# Mutating an antibody Fv against a polyhydroxyalkanoic acid system protein

The target is a polyhydroxyalkanoic acid system protein from Hyphomicrobiales: MAKPVTITVSHELGREQALQRVRDRFDQVEKALGMGVRLDKQWNGDQLNFSAGAFGQTVTGTVDVSETDMTIVLMLPTLLAGMAGKLSETLGKQSRLLLSKE

The starting Fv, numbered sequentially along each chain, is: VH: QVQLQQSGPELEKPGASVKISCKASGYTFTDYAMNWVKQSHGKSLEWIGLIASNTGNTSYNQKFRGKATLTVDKSSSTAYMDLLSLTSEDSAVYFCARFNYEQLSMDYWGSGTPVTVSS VL: DIELTQSPAIMSASPGEKVTMTCSASSSNMGRHWYQQKSGTSPKRWIYDTSNLASGVPGRFSGSGSGNSYSLTISSVEAEDDATYYCQQVGFSPFTFGSGTKVEIK

Predicted starting complex, target first:
């Protein structure tokens, strides 16, 4: 059983540039999950699908990018449901940095 | 009452292997992960890795890959750490510590297992 | 690896004094904790998530911090507080500990 967590971050890059940032830099956002297990990524068209180890549990997710937003959906195992707030905060912060104009 | 009972002191020669146990009681073993931590004499604590008791999945400090192997036996609520190809640098006290997923912290620690490697 | 710089390494205090020790992390993360270890024993969780006291920890202990810096304060030390205190970060692999602050009570 898994709990969805949705993080939406606005951006001013436009879809193409934001997609390129995700392709180039999403590894930095993934590091916010920590945990040491090699993260698997697979692009399905312009959607990123990923899986990650977090505290010995598997977390899966998707990244979608629009002209104005980036949306990350995580599927948290039941044991990790209590950390949803911290994950949302951490990933939101890292995503804003990734999508900043600097 | 949560308890983590570790196996006793080990004295080994260089090149040997040792298996340290950590028997858990007083809680649902599969609801937590187990960390292993090394403390050399007069030194800080080093995280070795963790193992999720429900899945057997591990996360290792890269420094200890190839040195330490973590396993669990759900039926006995016991976590194990194997240390391979021992050298004097492996001489330390090794702790198991339960990982609390909600608080992201090591909330209960075992008594420690001293390992001494002599030539 | 995230480095945790603890300061001071050693301090002496008399009963009743206020003491503060600090931990500086190279970046923020999902968990910032303190452990107490008395000589010859296992560490004990003392403060978790910056400011929450673990069960059984006396009220004279407090934790605070923001950004990459956090601290442990004992408002009025007692003889039983003689121990080494380690900070820890959790969230980025590997988990890392500070080198410890040894508190000696005279």
């Amino acid at each position: 059983m898994a709990k969805p967590v949705t993080i939406t971050v606005s951006h001013e890059l436009g879809r193409e540039q934001a997609l390129q940032r995700v392709r180039d830099r999403f590894d930095q956002v993934e590091k916010a999950l920590g945990m040491g297990v090699r993260l698997d990524k697979q692009w399905n068209g312009d959607q990123l699908n990923f899986s990650a180890g977090a505290f010995g549990q598997t977390v899966t997710g998707t990244v979608d990018v629009s002209e104005t937003d980036m949306t990350i959906v995580l599927m948290l195992p039941t044991l990790l449901a209590g950390m949803a707030g911290k994950l949302s905060e951490t990933l939101g912060k890292q995503s804003r940095l990734l999508l900043s104009k600097e | 009452q949560v308890q983590l009972q570790q196996s006793g002191p080990e004295l080994e020669k260089p090149g040997a292997s040792v298996k340290i146990s950590c028997k858990a009681s007083g809680y649902t073993f599969t609801d937590y992960a187990m960390n292993w931590v090394k403390q050399s004499h007069g030194k800080s604590l080093e995280w070795i890795g963790l193992i999720a008791s429900n899945t057997g999945n591990t996360s290792y400090n890269q420094k200890f890959r190839g040195k330490a192997t973590l396993t669990v036996d759900k039926s006995s609520s016991t976590a194990y750490m194997d240390l391979l190809s021992l050298t004097s640098e492996d001489s330390a006290v090794y702790f198991c510590a339960r990982f609390n997923y909600e608080q992201l912290s090591m909330d209960y620690w075992g008594s420690g297992t001293p390992v001494t490697v002599s030539s | 690896d995230i480095e945790l710089t603890q300061s001071p390494a050693i301090m002496s205090a008399s009963p009743g004094e206020k003491v503060t020790m600090t931990c500086s992390a190279s970046s923020s993360n999902m968990g910032r904790h303190w452990y107490q270890q008395k000589s010859g024993t296992s560490p004990k969780r003392w403060i978790y998530d910056t400011s929450n006291l673990a069960s059984g920890v006396p009220g004279r202990f407090s934790g605070s911090g923001s950004g990459n810096s956090y601290s442990l304060t004992i408002s009025s030390v007692e003889a039983e507080d003689d121990a080494t205190y380690y900070c820890q970060q959790v969230g980025f692999s590997p988990f890392t500990f500070g080198s410890g602050t040894k508190v000696e009570i005279k």

Every structure and outcome here is a computer prediction, and nothing has been measured.

1. What happens with heavy N54P and light F92Y? The candidate ranks far worse than the starting design, which remains the parent sequence. Heavy N54 hydrogen-bonds to target Q57, and light F92 rests against target K31 and A32. Proline cannot make that bond and restricts the backbone, a plausible cost, but the model cannot place this candidate reliably.

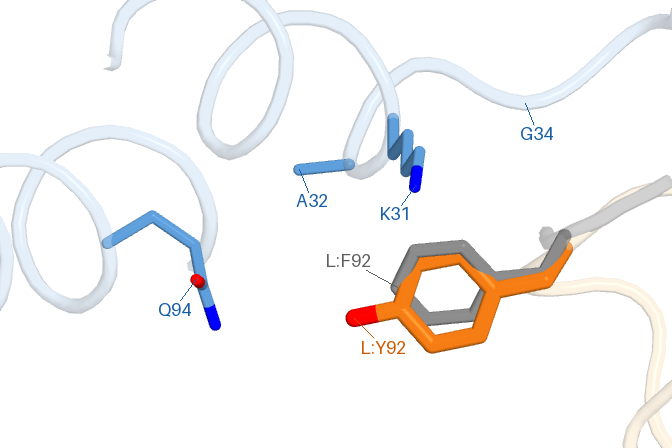
Light F92Y is laid onto the parent's pose, with the old side chain gray, the new one orange, and target K31, A32 and G34 blue. Only one of the repeated predictions is pictured each time, with dashes for its possible hydrogen bonds; a bond that most other predictions lack is treated as absent in the text.

2. How do heavy D31W, A33I and L104I fare with light D49S? They score below the parent sequence. Light D49 forms a salt bridge with target K86, which neutral serine cannot replace. The heavy mutations enlarge residues that graze target L79 and F55, and reshape one that lies against target F55 and M83. Without a dependable pose, the cause stays open.

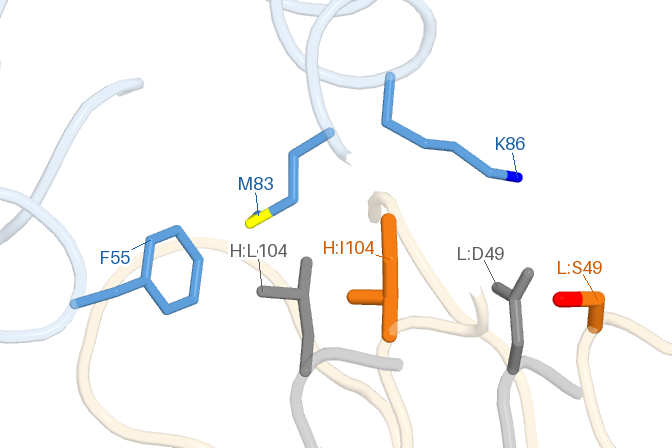
Heavy L104I and light D49S appear with target F55, M83 and K86.

3. What about heavy A33S and F99M with light G91Y? Predicted binding is much weaker. In the parent sequence, heavy F99 packs against target F55, heavy A33 brushes it, and light G91 shares a backbone hydrogen bond with target G34. Losing an aromatic ring or crowding that close approach could hurt, though no trustworthy pose emerges to show it.

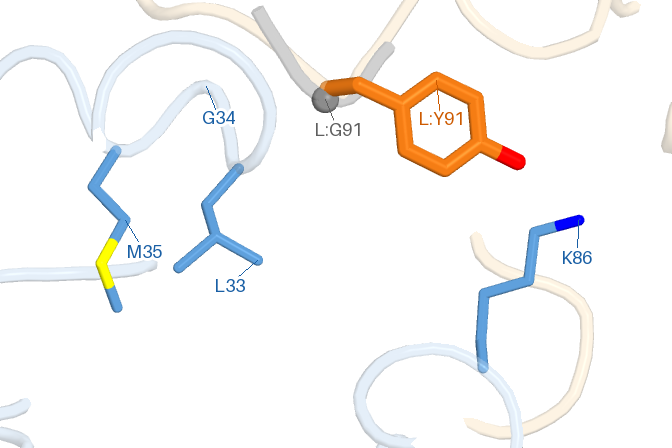
Light G91Y is shown with target L33, G34 and M35.

4. Where do light M30F and F92P land? They come out ahead in the prediction, and both join the parent sequence. Light F30 keeps methionine's contacts with target M83 and L87, adds target L33 and K86, and hydrogen-bonds to that lysine through its own backbone. A broad ring may cover this greasy helical patch better. Light P92 trades target K31 and A32 for G34, while heavy N57 gains a bond to the target G56 backbone. Either mutation could be responsible.

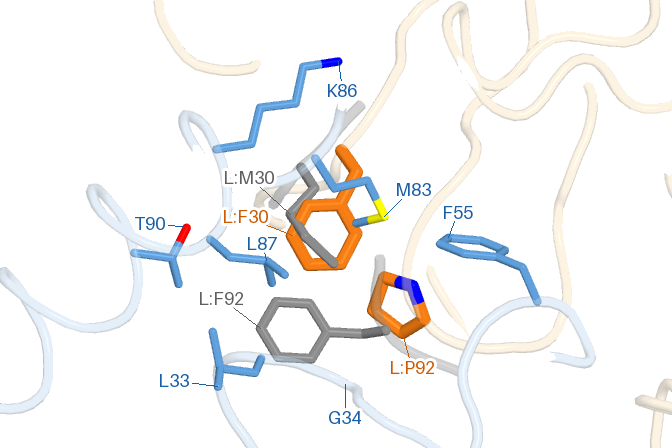
Light M30F and F92P appear with target L33, G34, M83, K86 and L87.

5. What follows from heavy N54L and light P92N? The pair scores far below the parent sequence. Leucine is close to asparagine in size but cannot hydrogen-bond to target Q57, and the light mutation removes the rigid ring lying against target G34. Both are only possible causes, since the candidate's placement is uncertain.

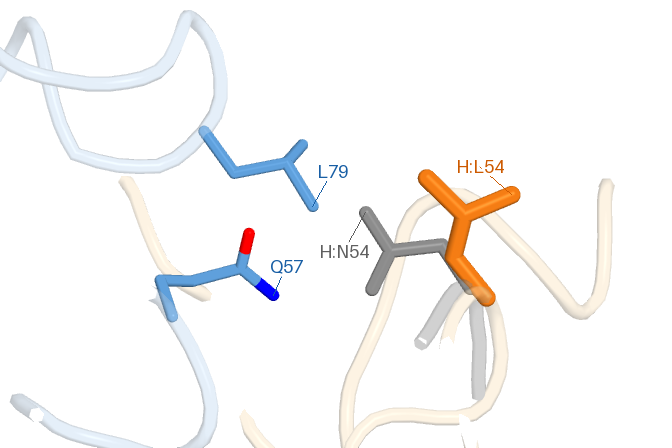
Heavy N54L is laid onto the parent's pose beside target Q57 and L79.

6. How do heavy D31S, S53P and N54D do alongside light F30E? The candidate ranks worse. Heavy contacts change little: S31 still grazes target L79, P53 has no lasting partner, and D54 keeps the bond to target Q57. Light E30, however, loses the ring's packing and only skims target K86. A charge seems a poor substitute for hydrophobic surface here, even near a lysine.

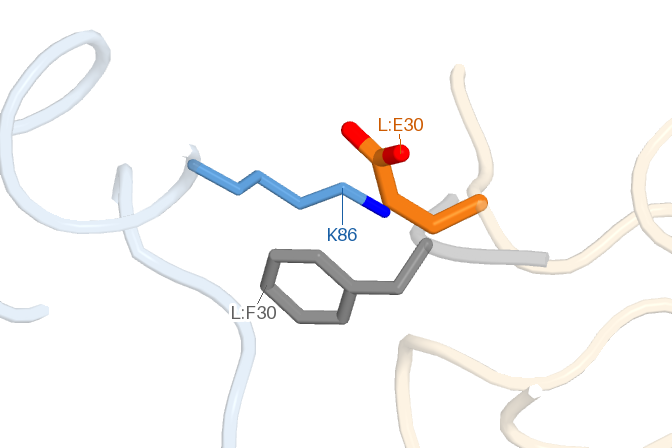
Light F30E is shown with target K86, with the parent laid onto the new pose.

7. What do heavy D31N and T55N do with light S93Q? They leave the ranking about level, so the parent sequence stays. Heavy N55 bonds to the target G56 backbone just as threonine does, suggesting that either small polar side chain serves. Heavy N31 remains at the edge of target L79, and light Q93 gains only a faint touch on target V37.

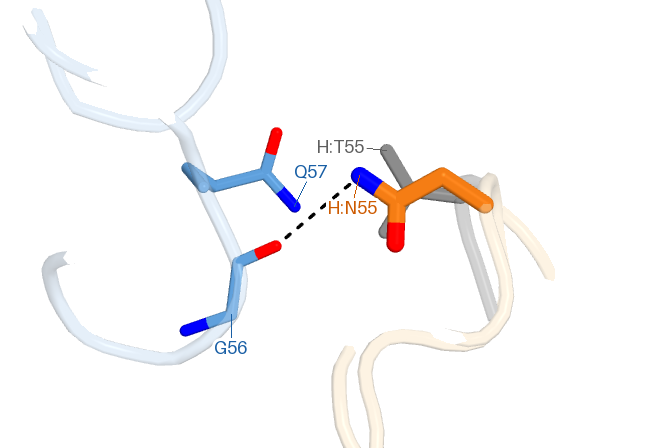
Heavy T55N appears beside target G56 and Q57.

8. And heavy S53P with light G91Q and S93Q? Predicted binding is weaker. None of these positions holds a steady contact in the parent sequence. Light Q91 now lies against target L33 and G34 and bonds to the L33 backbone, while light Q93 brushes target F55. But light F30 loses target L33 and its bond to target K86, and light V90 leaves target F55. The new contacts may displace more useful ones.

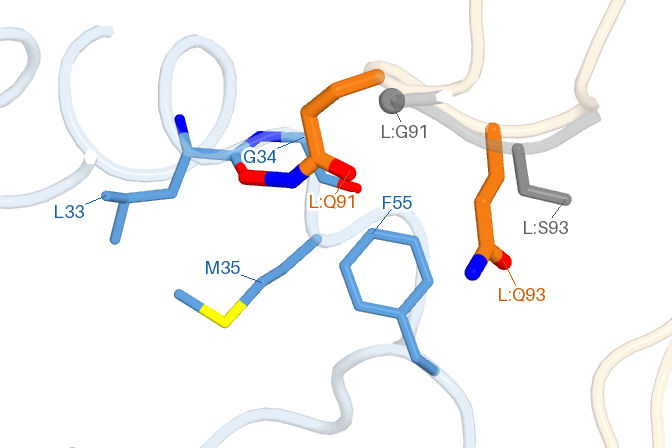
Light G91Q and S93Q are drawn with target L33, G34, M35 and F55.

9. What comes of heavy D31N and Q103E with light S93Q and P94H? The candidate scores above the parent sequence and replaces it. Light Q93 reaches target G53 and bonds to its backbone, where the shorter serine has no partner. Light H94 grazes target M35, light I2 gains packing there, and light P92 gains target V37 and A54. The mutated heavy residues stay peripheral. Candidate 7 also carries light Q93 without this bond, so its reach probably depends on the surrounding loop.

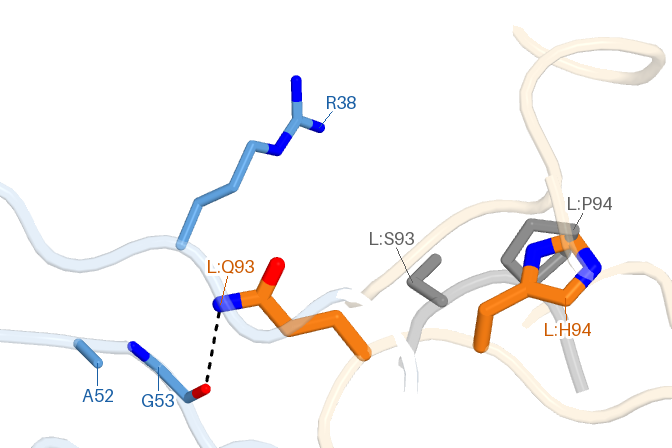
Light S93Q and P94H appear with target R38, A52 and G53, with the parent laid onto the new pose.

10. How do light S28I and V90M compare? They come out far behind in the prediction. Light I28 picks up a glancing contact with target G34, and light M90 sits against target F55 as valine does. These contacts do not explain so large a drop.

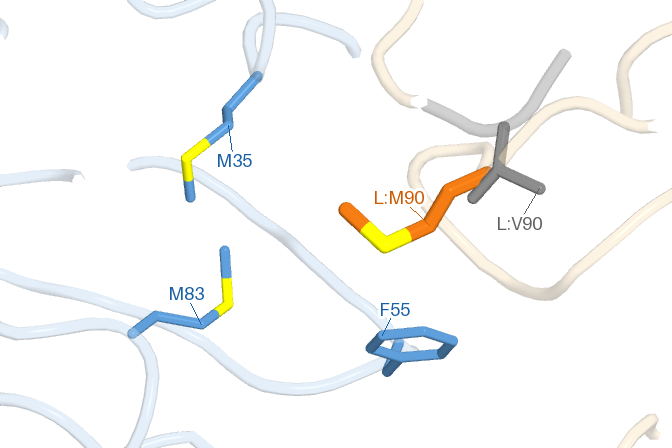
Light V90M is shown with target M35, F55 and M83.

11. What is the effect of heavy L104P with light R32D and G91Q? The candidate ranks better and becomes the parent sequence. Heavy P104 packs against target M83, where leucine meets target F55. Light Q91 exchanges glycine's faint touch on target F55 for a bond to the target M35 backbone, a different partner from that in candidate 8. Light position 32 has no steady contact either way. Nearby, light F30 gains packing on target K86 and loses M83, and target V37 passes from light P92 to Q93. No single mutation can claim the gain.

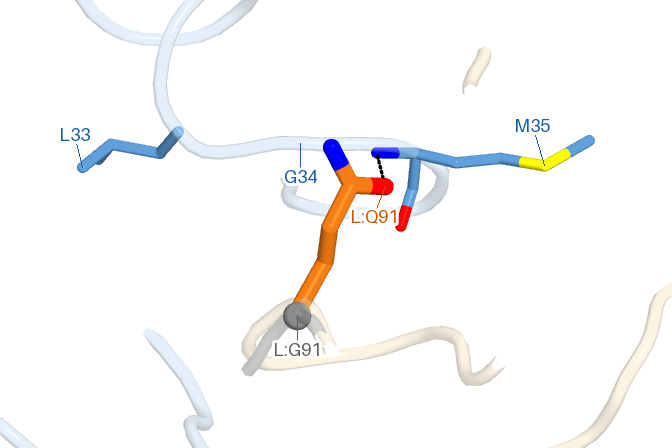
Light G91Q appears with target L33, G34 and M35, with the parent laid onto the new pose.

12. Where do heavy T30L and light F30W leave things? Predicted binding is essentially unchanged, and neither is kept. Light W30 retains target K86 and L87 and bonds to the target L33 backbone, while heavy L30 only skims target L79, like threonine. Small gains elsewhere may be offset by losses, including the light D49 salt bridge and the light Q91 hydrogen bond.

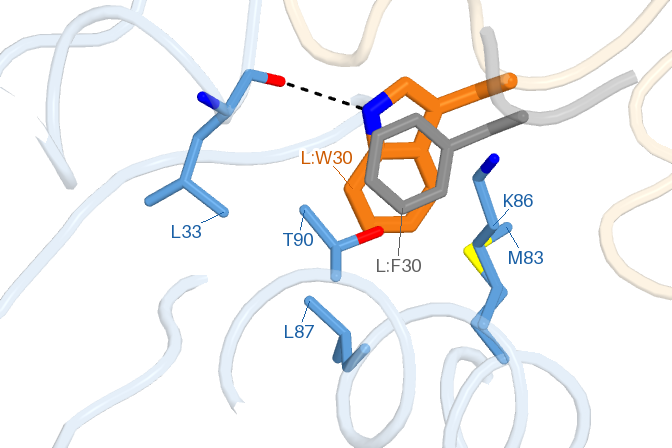
Light F30W is drawn with target L33, M83, K86 and L87.

13. What happens with heavy F99V and Y101I? The candidate scores far below the parent sequence. Heavy V99 no longer reaches target F55 or M83. Heavy I101 still packs against target F55, L79 and L80 and adds M83, but loses tyrosine's hydrogen bonds to target Q57 and the F55 backbone. Hydrophobicity alone appears insufficient at this site.

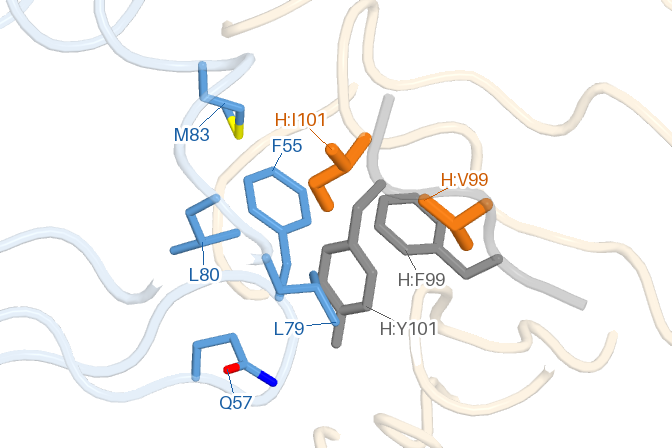
Heavy F99V and Y101I appear with target F55, Q57, L79, L80 and M83.

14. How about heavy F99W and Y101P with light P92F and Q93M? This set ranks far worse. The pose shifts, with heavy W99 and P101 meeting target L79 but no longer F55. Light F92 and M93 find hydrophobic partners, including target V37, but give up bonds to the target F55 and G53 backbones. Heavy N54 and T55 lose their hydrogen bonds too. The new packing apparently cannot replace the polar contacts that align the loops.

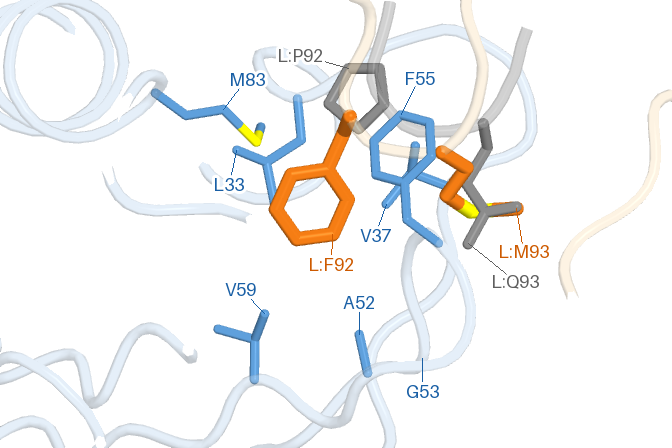
Light P92F and Q93M are shown with target L33, V37, G53, F55 and M83.

15. What do heavy N54T and T55G bring with light F30H and Q93N? Predicted binding is much weaker, and the Fv adopts a different pose. The heavy positions lose their bonds to target Q57 and G56. Light H30 leaves target K86 and L87 for G36, and the shorter light N93 loses its hold on target G53, merely brushing G56. With so much moving, the cause cannot be isolated.

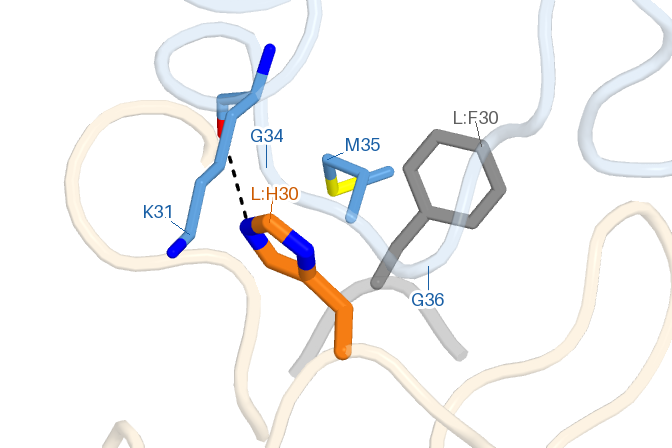
Light F30H appears with target K31, G34, M35 and G36, with the parent laid onto the new pose.

16. How does heavy N54D fare with light F30E, Q91Y and P92L? It comes out far behind in the prediction. Heavy D54 again keeps its bond to target Q57, which points toward the light mutations. Light E30 and Y91 hold no steady contacts, and light L92 moves from target A54 and F55 to G34, losing its backbone bond. Light Q93 picks up a bond to target F55, seemingly too little to compensate.

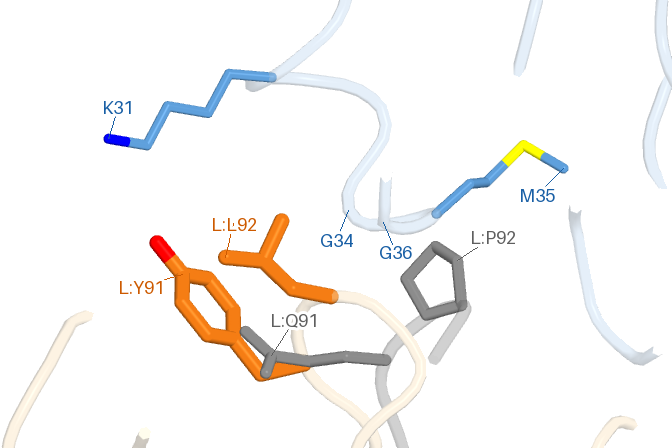
Light Q91Y and P92L appear with target K31, G34, M35 and G36, with the parent laid onto the new pose.

The best design overall is candidate 11, which ranks far better than the start and has a confidently predicted interface. It carries heavy D31N, Q103E and L104P, plus light M30F, R32D, G91Q, F92P, S93Q and P94H.

Its sequence is: VH: QVQLQQSGPELEKPGASVKISCKASGYTFTNYAMNWVKQSHGKSLEWIGLIASNTGNTSYNQKFRGKATLTVDKSSSTAYMDLLSLTSEDSAVYFCARFNYEEPSMDYWGSGTPVTVSS VL: DIELTQSPAIMSASPGEKVTMTCSASSSNFGDHWYQQKSGTSPKRWIYDTSNLASGVPGRFSGSGSGNSYSLTISSVEAEDDATYYCQQVQPQHFTFGSGTKVEIK

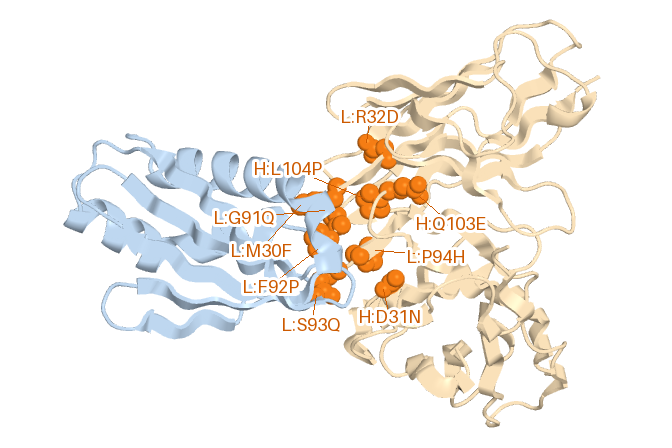
The final complex shows the target in pale blue and the binder in pale orange, with side chains that differ from the start as orange spheres.

The predictions favor a binder that surrounds target F55 with hydrophobic side chains and hydrogen-bonds to the nearby backbone. Heavy F99 and Y101 supply aromatic packing, supported by heavy L50 and light V90 and F95. Small polar residues at heavy 54, 55 and 57 suit target G56 and Q57. Along the target helix bearing M83, K86 and L87, the favored arrangement is a large aromatic at light 30, an acid at light 49 and proline at heavy 104. Light Q91, P92 and Q93 bond to the target backbone at M35, F55 and G53, although each arrives with other mutations and the glutamines' contacts vary with context.

The changes to avoid, all judged in combinations, are an acid at light 30, a residue unable to hydrogen-bond at heavy 54, loss of the aromatic rings at heavy 99 and 101, methionine at light 90 and tyrosine at light 91. New contacts tend to be favored only when the network around target F55 survives.